# Mutating a minibinder against a Roseobacteraceae FkbM domain protein

The surface this binder covered was mostly the target's N-terminal helical stretch, where hydrophobic side chains sit among lysines and arginines, plus nearby patches from later in the chain. The target was a methyltransferase FkbM domain-containing protein from Roseobacteraceae, and the binder had 80 residues. All structures and binding calls here were computed, not measured.

Target sequence: MKRRLRQFKSSAKATARFMRQSSLTRAQVRDALRLLTPYDTGHPLVRIGDPGDGGYLLPDDLDGLVGSYSPGVSDVLTFDLDIMNRGVPTFMADASVDGLAQGHPLAHFDKLFLGGKTGGDVISLDDWVARHGPDTGDLLLQMDIEGAEYETLHHASDATLERFRVVVVEFHSFNRITEPEIFPLYSEVLEKLHRHFAVVHLHPNNCLPPVNVAGIRLPPVFEATFLRRDRVSDATPRKNFPHELDSRNVADTKDFTMPRFWSG

Starting binder: MKYIVTVIILKVVTPSGKTLYFMKYPDDDRYLRIEKEEAEEWMAGIDFEKDEGAYSETWIDEDGNEVTFYAFEKEVDEDD

Co-folded model of the target and the binder:
């Protein structure tokens, strides 16, 4: 018993002298995580896109969207095809490819990366929305840009974010929220999203194993679905995870569920 | 649902006399700061000399900090 506990001393001894410089508290990290608490918002969830990676659960409140923004282009476009087949013009961006793998009359492609500030081969969210119009009406955002989410959302204006009725973000490297130099950026982004949106769904990406963060076993990569607060008709905490329409992202990798911290 | 976890708390007393507390579970990615009152609550009722599920040790590090390592078992709810 005591011998087993003593084994953790060596690691603690190696790191203890460096920890006194950090002001980041366990409570601060856990409070930031609570900003992603999911709610039942009065809309049933539907799956847009095929099962597996690249499909997402959205609130069934998709009528009247006037545009969809999907930065990050993959070989799998079934999400964007489902949206375009509803009659929604869809704008995609990726500087690493020369074009879309499939054509569609409503598909638009920019050879740019979505990021924080416009310059070079990068466009900000504000400038990208302004480039394409329309200037009014509700938009959809599906963001899976491999870690650029935080800088992109940090620089996005409140006015631009309010244009989006529904936002899907696939967060990457989320476990870095415990790093004192990273926490301010992550917490500010979560606070900004919280001001504009309620979270309606969380789904882990099983591409990486869970990491323990402040006593919570959470995915480093996960999908979050947001609904703008004016669309919320009933906000009760959600407790039923996983959803019956959820599908693991990587078929040949062990699956896992979102932590009870968010479901309980 | 309740289960037993190992909790690690570090008490760091700087050369200037400032006292700081840090906590993690063994599998957590890093230590995070906690307030003194929270540390005392976690360690309440534990006899680090007698309890088989508790261990402590104190040392002085290279910067002159007095570090006390506390490791102990605690019953928690699933979301703690």
């Amino acid at each position: 018993m005591k011998r087993r506990l003593r084994q953790f001393k060596s690691s603690a001894k190696a790191t203890a002298r460096f920890m006194r410089q950090s002001s980041l508290t366990r409570a601060q990290v856990r409070d930031a995580l609570r900003l992603l608490t999911p709610y039942d918002t009065g809309h049933p969830l539907v799956r847009i896109g095929d099962p597996g990676d690249g499909g997402y659960l959205l609130p069934d409140d998709l009528d009247g969207l006037v545009g969809s923004y999907s930065p990050g282009v993959s070989d799998v476009l079934t999400f964007d095809l489902d949206i375009m087949n509803r009659g929604v013009p869809t704008f995609m961006a990726d500087a690493s490819v020369d074009g879309l793998a499939q054509g569609h009359p409503l598909a638009h492609f920019d050879k740019l990366f979505l990021g924080g500030k416009t310059g070079g081969d990068v466009i900000s969210l504000d400038d990208w929305v302004a480039r394409h119009g329309p200037d009014t009406g509700d938009l959809l955002l599906q963001m899976d840009i491999e870690g650029a989410e935080y800088e992109t959302l940090h620089h996005a204006s409140d006015a631009t974010l309010e244009r989006f009725r529904v936002v899907v973000v696939e967060f990457h490297s989320f476990n870095r929220i415990t790093e004192p130099e990273i926490f301010p950026l992550y917490s500010e982004v979560l606070e900004k999203l919280h001001r504009h949106f309620a979270v309606v769904h969380l789904h882990p990406n099983n591409c990486l194993p869970p990491v323990n963060v402040a006593g919570i076993r959470l995915p480093p990569v996960f999908e979050a679905t947001f609904l703008r607060r004016d669309r919320v008709s009933d906000a009760t905490p959600r407790k039923n995870f996983p959803h019956e329409l959820d599908s693991r992202n990587v078929a040949d990798t062990k699956d896992f569920t979102m932590p009870r911290f968010w479901s309980g | 649902m309740k289960y037993i976890v190992t909790v690690i708390i570090l008490k760091v007393v700087t050369p200037s006399g400032k006292t700081l507390y840090f906590m993690k579970y063994p599998d957590d990615d890093r230590y995070l700061r906690i307030e003194k009152e929270e540390a005392e609550e976690w360690m309440a009722g534990i006899d680090f000399e007698k309890d088989e599920g508790a261990y402590s040790e104190t040392w002085i590090d290279e910067d002159g900090n007095e570090v006390t390592f506390y490791a102990f078992e605690k019953e928690v709810d699933e979301d703690d």

Each step mutated the running best and was compared with it.

## Step 1: L10M and F72L

For this binder, L10M with F72L was predicted to hinder binding. In strand 1, Met10 reached the same target residues as leucine, Ala12 and Met19, while strand 4's position 72 lost its faint touch on target Leu5. Hydrogen bonds to target Thr178 also disappeared, which these local changes did not readily explain. Both mutations were dropped.

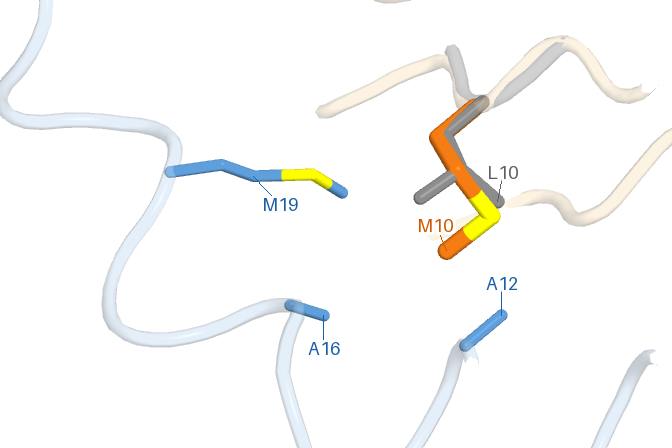
L10M beside target Ala12, Ala16 and Met19, with the old side chain gray, the new one orange and target residues blue. Only one of the repeated predictions is pictured each time, with dashes for its possible hydrogen bonds; the description keeps to bonds found in a majority of the models.

## Step 2: M23R and D80N

Introduced together, M23R and D80N severely compromised predicted affinity, and neither was kept. No reliable pose emerged. The binder's Met23, in strand 2, had rested against target Arg26, so an arginine there may have been repelled. C-terminal Asp80 had only grazed the target.

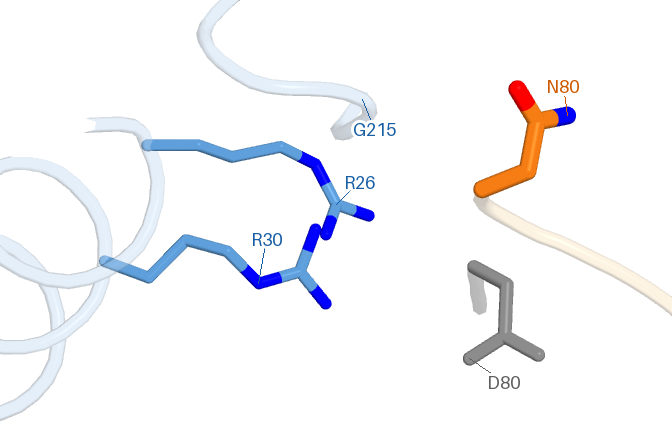
D80N with target Arg26, Arg30 and Gly215.

## Step 3: T6I and A54V

With T6I and A54V, predicted affinity improved, giving a new running best. In strand 1, Thr6 had hardly reached the target, whereas Ile6 settled against target Leu5 and Phe8, plausibly a better hydrophobic match. Strand 3's Val54 lost alanine's backbone hydrogen bond to target Lys2, as did binder Phe48 and Asp51. The contacts pointed toward Ile6, though it was never tested alone.

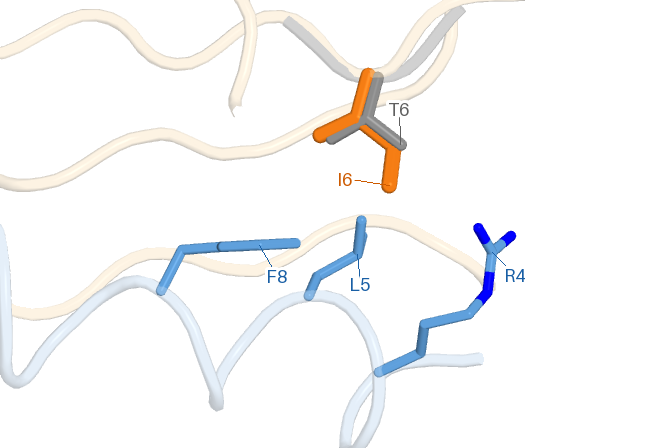
T6I with target Arg4, Leu5 and Phe8.

## Step 4: D28E and V54Q

The computed call for D28E with V54Q was a gain, and both were carried forward. The longer loop residue Glu28 lay against target Asn212 and hydrogen-bonded to the backbone of Ala214 instead of Gly215. Binder Asp27 gained a hydrogen bond to Asn212 and a salt bridge to target Arg217. Gln54 stayed as peripheral as valine, suggesting that the loop mattered more.

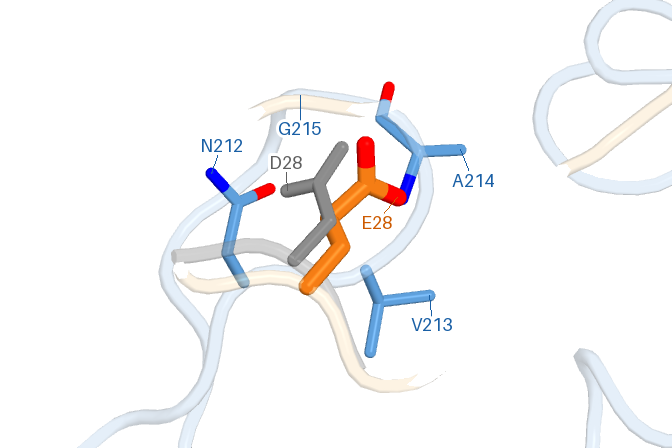
D28E with target Asn212, Val213, Ala214 and Gly215.

## Step 5: I8P and D29K

I8P with D29K was predicted to hinder binding badly, so both were discarded. The complex could not be modelled with confidence. Binder Ile8 had leaned on target Phe8, and proline, lacking a backbone NH, may have disrupted strand 1. Loop residue Asp29 had only brushed target Asn175, but its charge reversal could also have contributed.

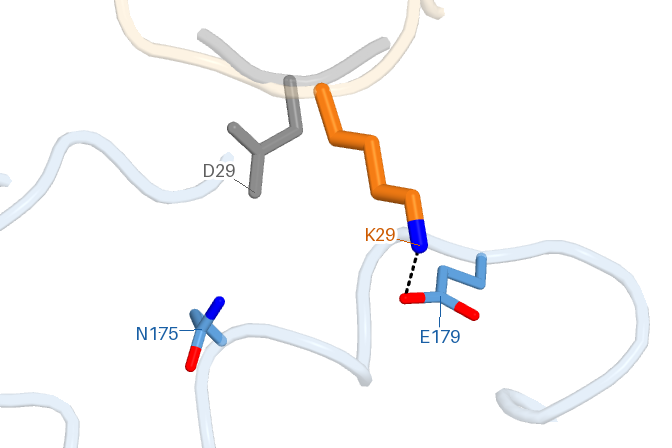
D29K with target Asn175 and Glu179.

## Step 6: R30E, E57D and E78R

R30E, E57D and E78R gave a lower predicted affinity and were set aside. Loop position 30 kept target Thr178 but lost Glu179, and in the binder's tail Arg78 mostly withdrew from target Arg260. Both swaps brought like charges together, a plausible cost. Strand 3's Asp57 preserved the salt bridge to target Lys9.

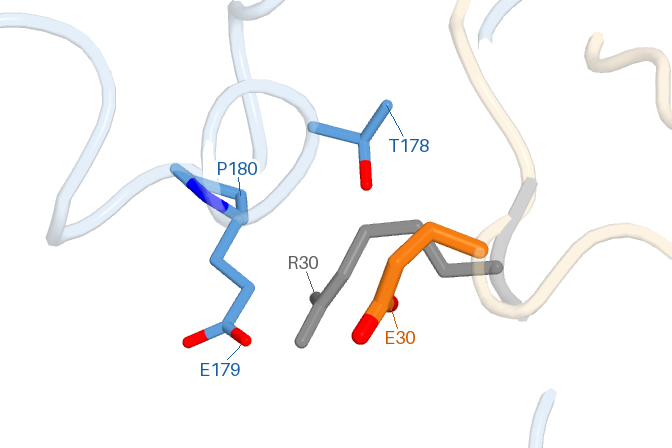
R30E with target Thr178, Glu179 and Pro180.

## Step 7: L32N and E38M

After L32N and E38M, modelled affinity worsened sharply, and the running best stood. No trustworthy pose remained. The binder's loop residue Leu32 had nestled among target Leu24, Arg26, Val29, Thr178 and Ala214, a largely nonpolar site ill suited to asparagine. Methionine also removed the helix 1 charge that had paired with Arg26.

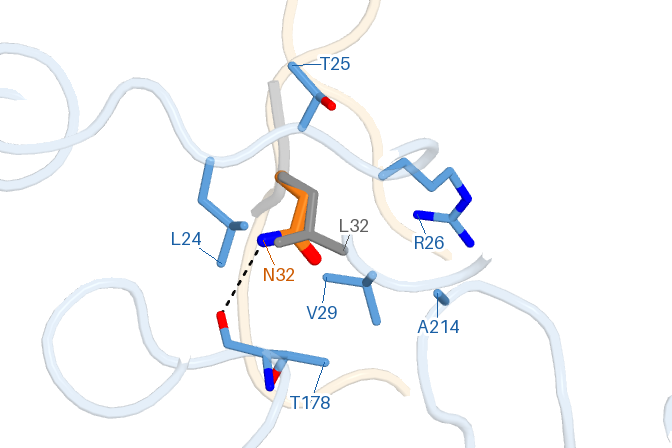
L32N with target Leu24, Thr25, Arg26, Val29, Thr178 and Ala214.

## Step 8: F22D, I34V and F72M

The predicted call for F22D, I34V and F72M was a loss, and none was retained. Strand 2's Phe22 had covered target Met19, whereas aspartate made no lasting contact, probably a poor match for that greasy side chain. Loop residue Val34 still met target Arg26, and Met72 remained marginal.

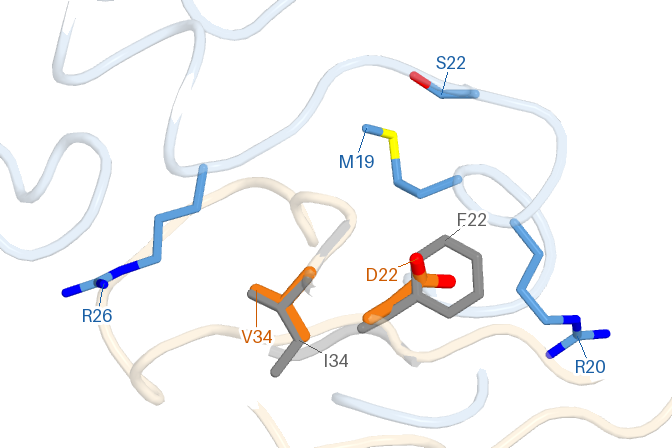
F22D and I34V with target Met19, Arg20, Ser22 and Arg26.

## Step 9: F22I and D80E

F22I with D80E was expected to hinder binding, and the pair was dropped. Ile22 still touched target Met19, but binder Leu10 no longer did, hinting that the aromatic ring supported this patch better. The tail's previously unengaged position 80 gained a hydrogen bond through its backbone to target Arg26.

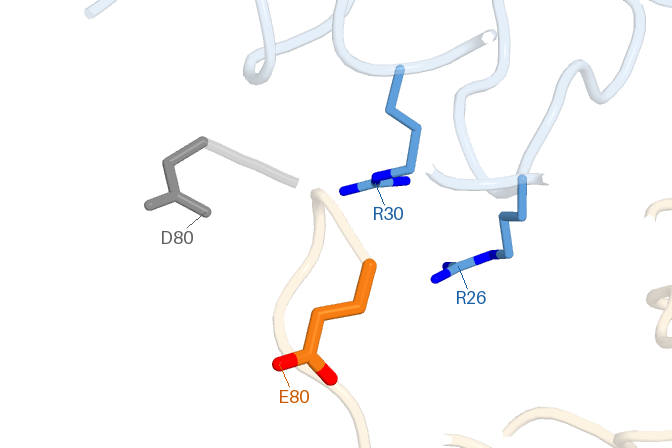
D80E with target Arg26 and Arg30, the old binder laid onto the new pose.

## Step 10: R30M and E78R

Introducing R30M and E78R compromised predicted affinity, so neither stayed. Like glutamate earlier, binder Met30 held target Thr178 but lost Glu179, consistent with a preference for positive charge there. However, Arg78 again backed away from target Arg260, and because both steps included E78R, the effects could not be separated.

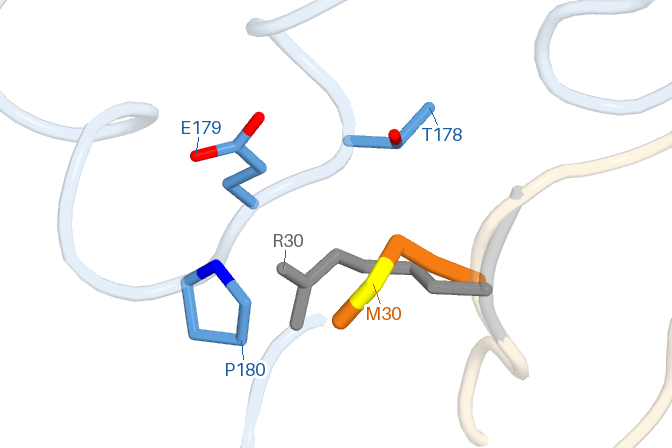
R30M with target Thr178, Glu179 and Pro180.

## Step 11: L32A and Q54I

With L32A and Q54I, computed affinity fell steeply, and both were rejected. The binder had no dependable placement. Alanine would leave much of the site around target Leu24 and Val29 empty, while Gln54 had been peripheral. Together with step 7, this suggested that position 32 needed hydrophobic bulk.

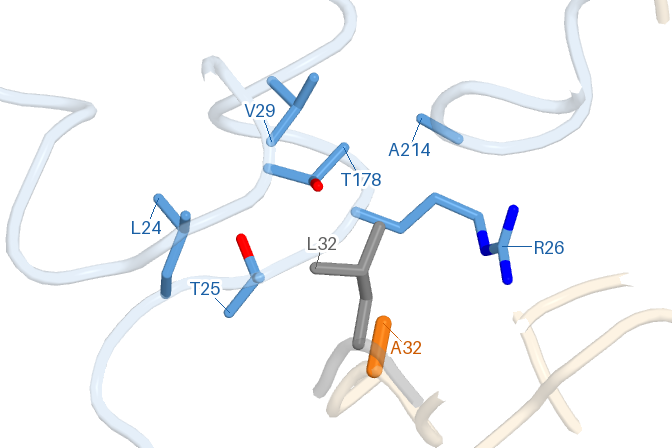
L32A with target Leu24, Thr25, Arg26, Val29, Thr178 and Ala214.

## Step 12: R33M and E73R

The computed call for R33M with E73R was essentially no change, and the running best stayed. Loop residue Met33 kept the backbone-to-backbone hydrogen bonds with target Leu24 and Arg26, which need no particular side chain. Strand 4's Arg73 gave up a salt bridge to target Arg4 but still touched Met1.

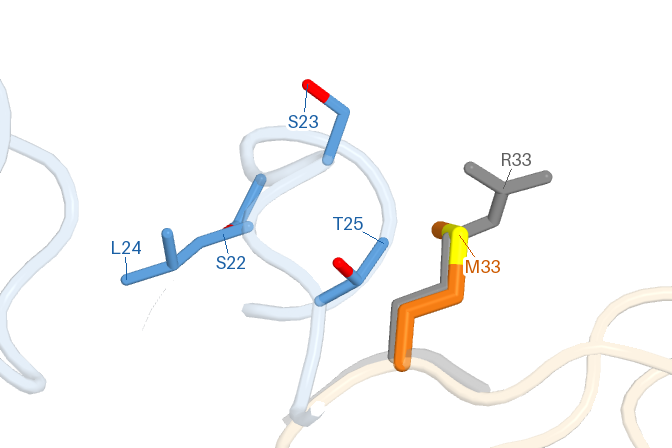
R33M with target Ser22, Ser23, Leu24 and Thr25.

## Step 13: P26E and D63E

P26E with D63E was predicted to help binding and became the running best. Loop residue Glu26 kept proline's contact with target Phe8 and added a salt bridge to Arg4, a likely benefit, although binder Glu73 lost its own. In another loop, Glu63 stayed paired with target Arg20 but now only rested against Arg17.

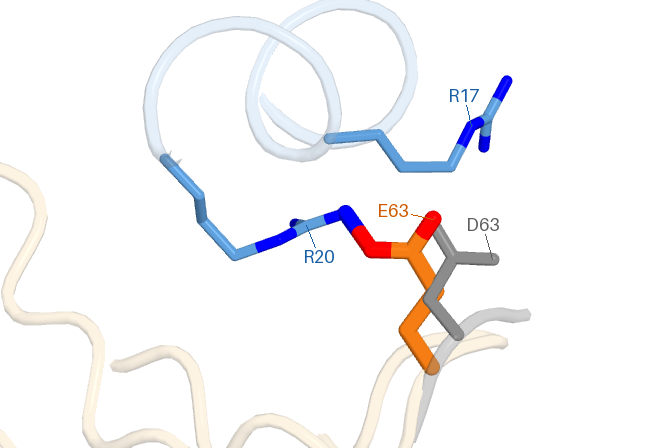
D63E with target Arg17 and Arg20.

## Step 14: V12L and E62M

V12L and E62M left predicted affinity about the same and were not adopted. Strand 1's Leu12 met target Arg20 as valine had. Loop residue Met62 forfeited the salt bridge to target Arg17, suggesting that this pairing was dispensable.

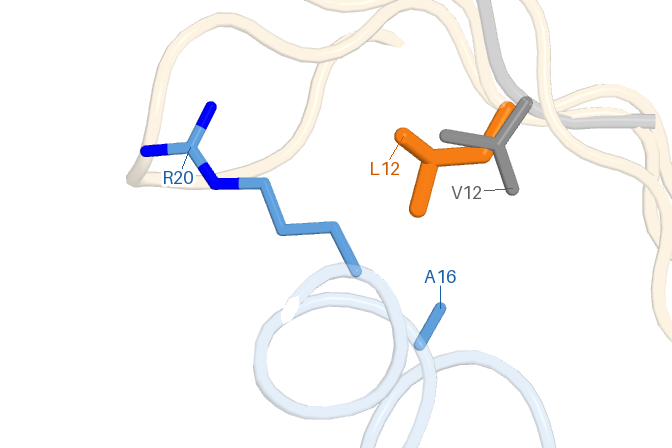
V12L with target Ala16 and Arg20.

## Step 15: I8M and E38K

Following I8M and E38K, modelled affinity worsened, and both were dropped. Binder Met8 still reached target Phe8, but Lys38 lost glutamate's salt bridge to target Arg26. Like-charge repulsion was a plausible cause, even though binder Glu28 picked up Arg26 instead.

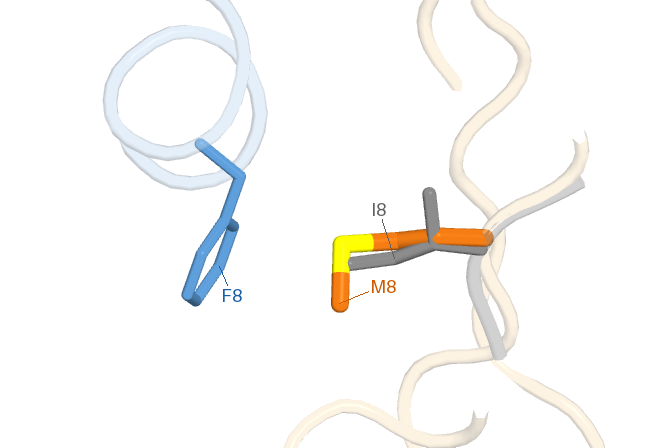
I8M with target Phe8.

## Step 16: Y25W, Q54A and E63Q

The predicted call for Y25W, Q54A and E63Q was a gain, and all were kept. Strand 2's Trp25 offered a larger ring to the same target residues, Asn212 and Gly215. With alanine restored, the backbones of binder residues 48, 51 and 54 again hydrogen-bonded to target Lys2. These changes may have outweighed the loss of salt bridges, including position 63's to target Arg20.

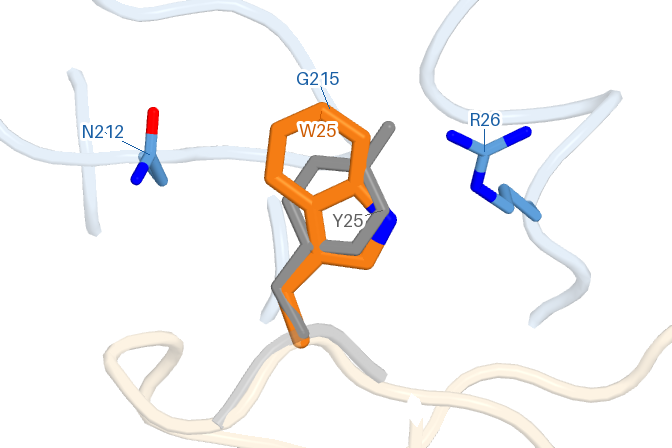
Y25W with target Arg26, Asn212 and Gly215.

## The overall best and what the target wants

Step 16 gave the overall best, predicted to bind far better than the start, with a confidently modelled interface. Its net mutations were T6I, Y25W, P26E, D28E and D63Q.

Final binder: MKYIVIVIILKVVTPSGKTLYFMKWEDEDRYLRIEKEEAEEWMAGIDFEKDEGAYSETWIDEQGNEVTFYAFEKEVDEDD

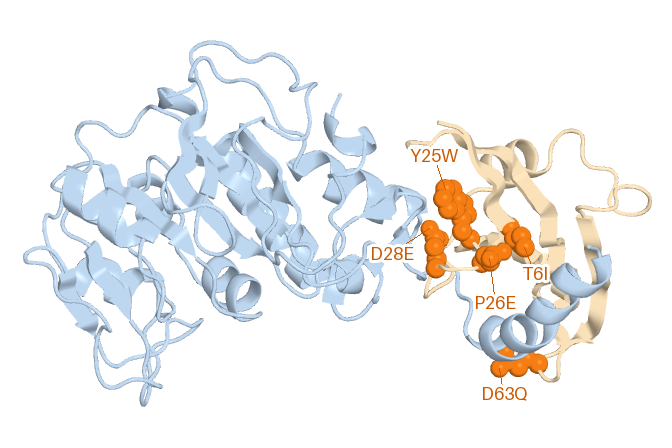
The final complex, with the target pale blue, the binder pale orange and side chains that differ from the start as orange spheres.

Mutations always came in groups, so individual preferences remained inferences. The predictions favored a hydrophobic center: binder Leu32 in the site around target Leu24 and Val29, Ile6 and Ile8 against target Phe8, and aromatic Phe22 on target Met19.

Around it, they favored complementary charges, with binder Glu26 facing target Arg4, Glu38 facing Arg26 and Arg30 facing Glu179. Binder Trp25 and Glu28 suited the target's Asn212 to Gly215 stretch. Ala54 accompanied backbone bonding to target Lys2, although larger residues there also appeared in improved designs. Binder positions 12, 33, 62 and 73 looked tolerant.

The predictions argued against a small or polar residue at binder position 32, proline in strand 1, and positive charges at 23, 38 or 78, which faced the target's arginines.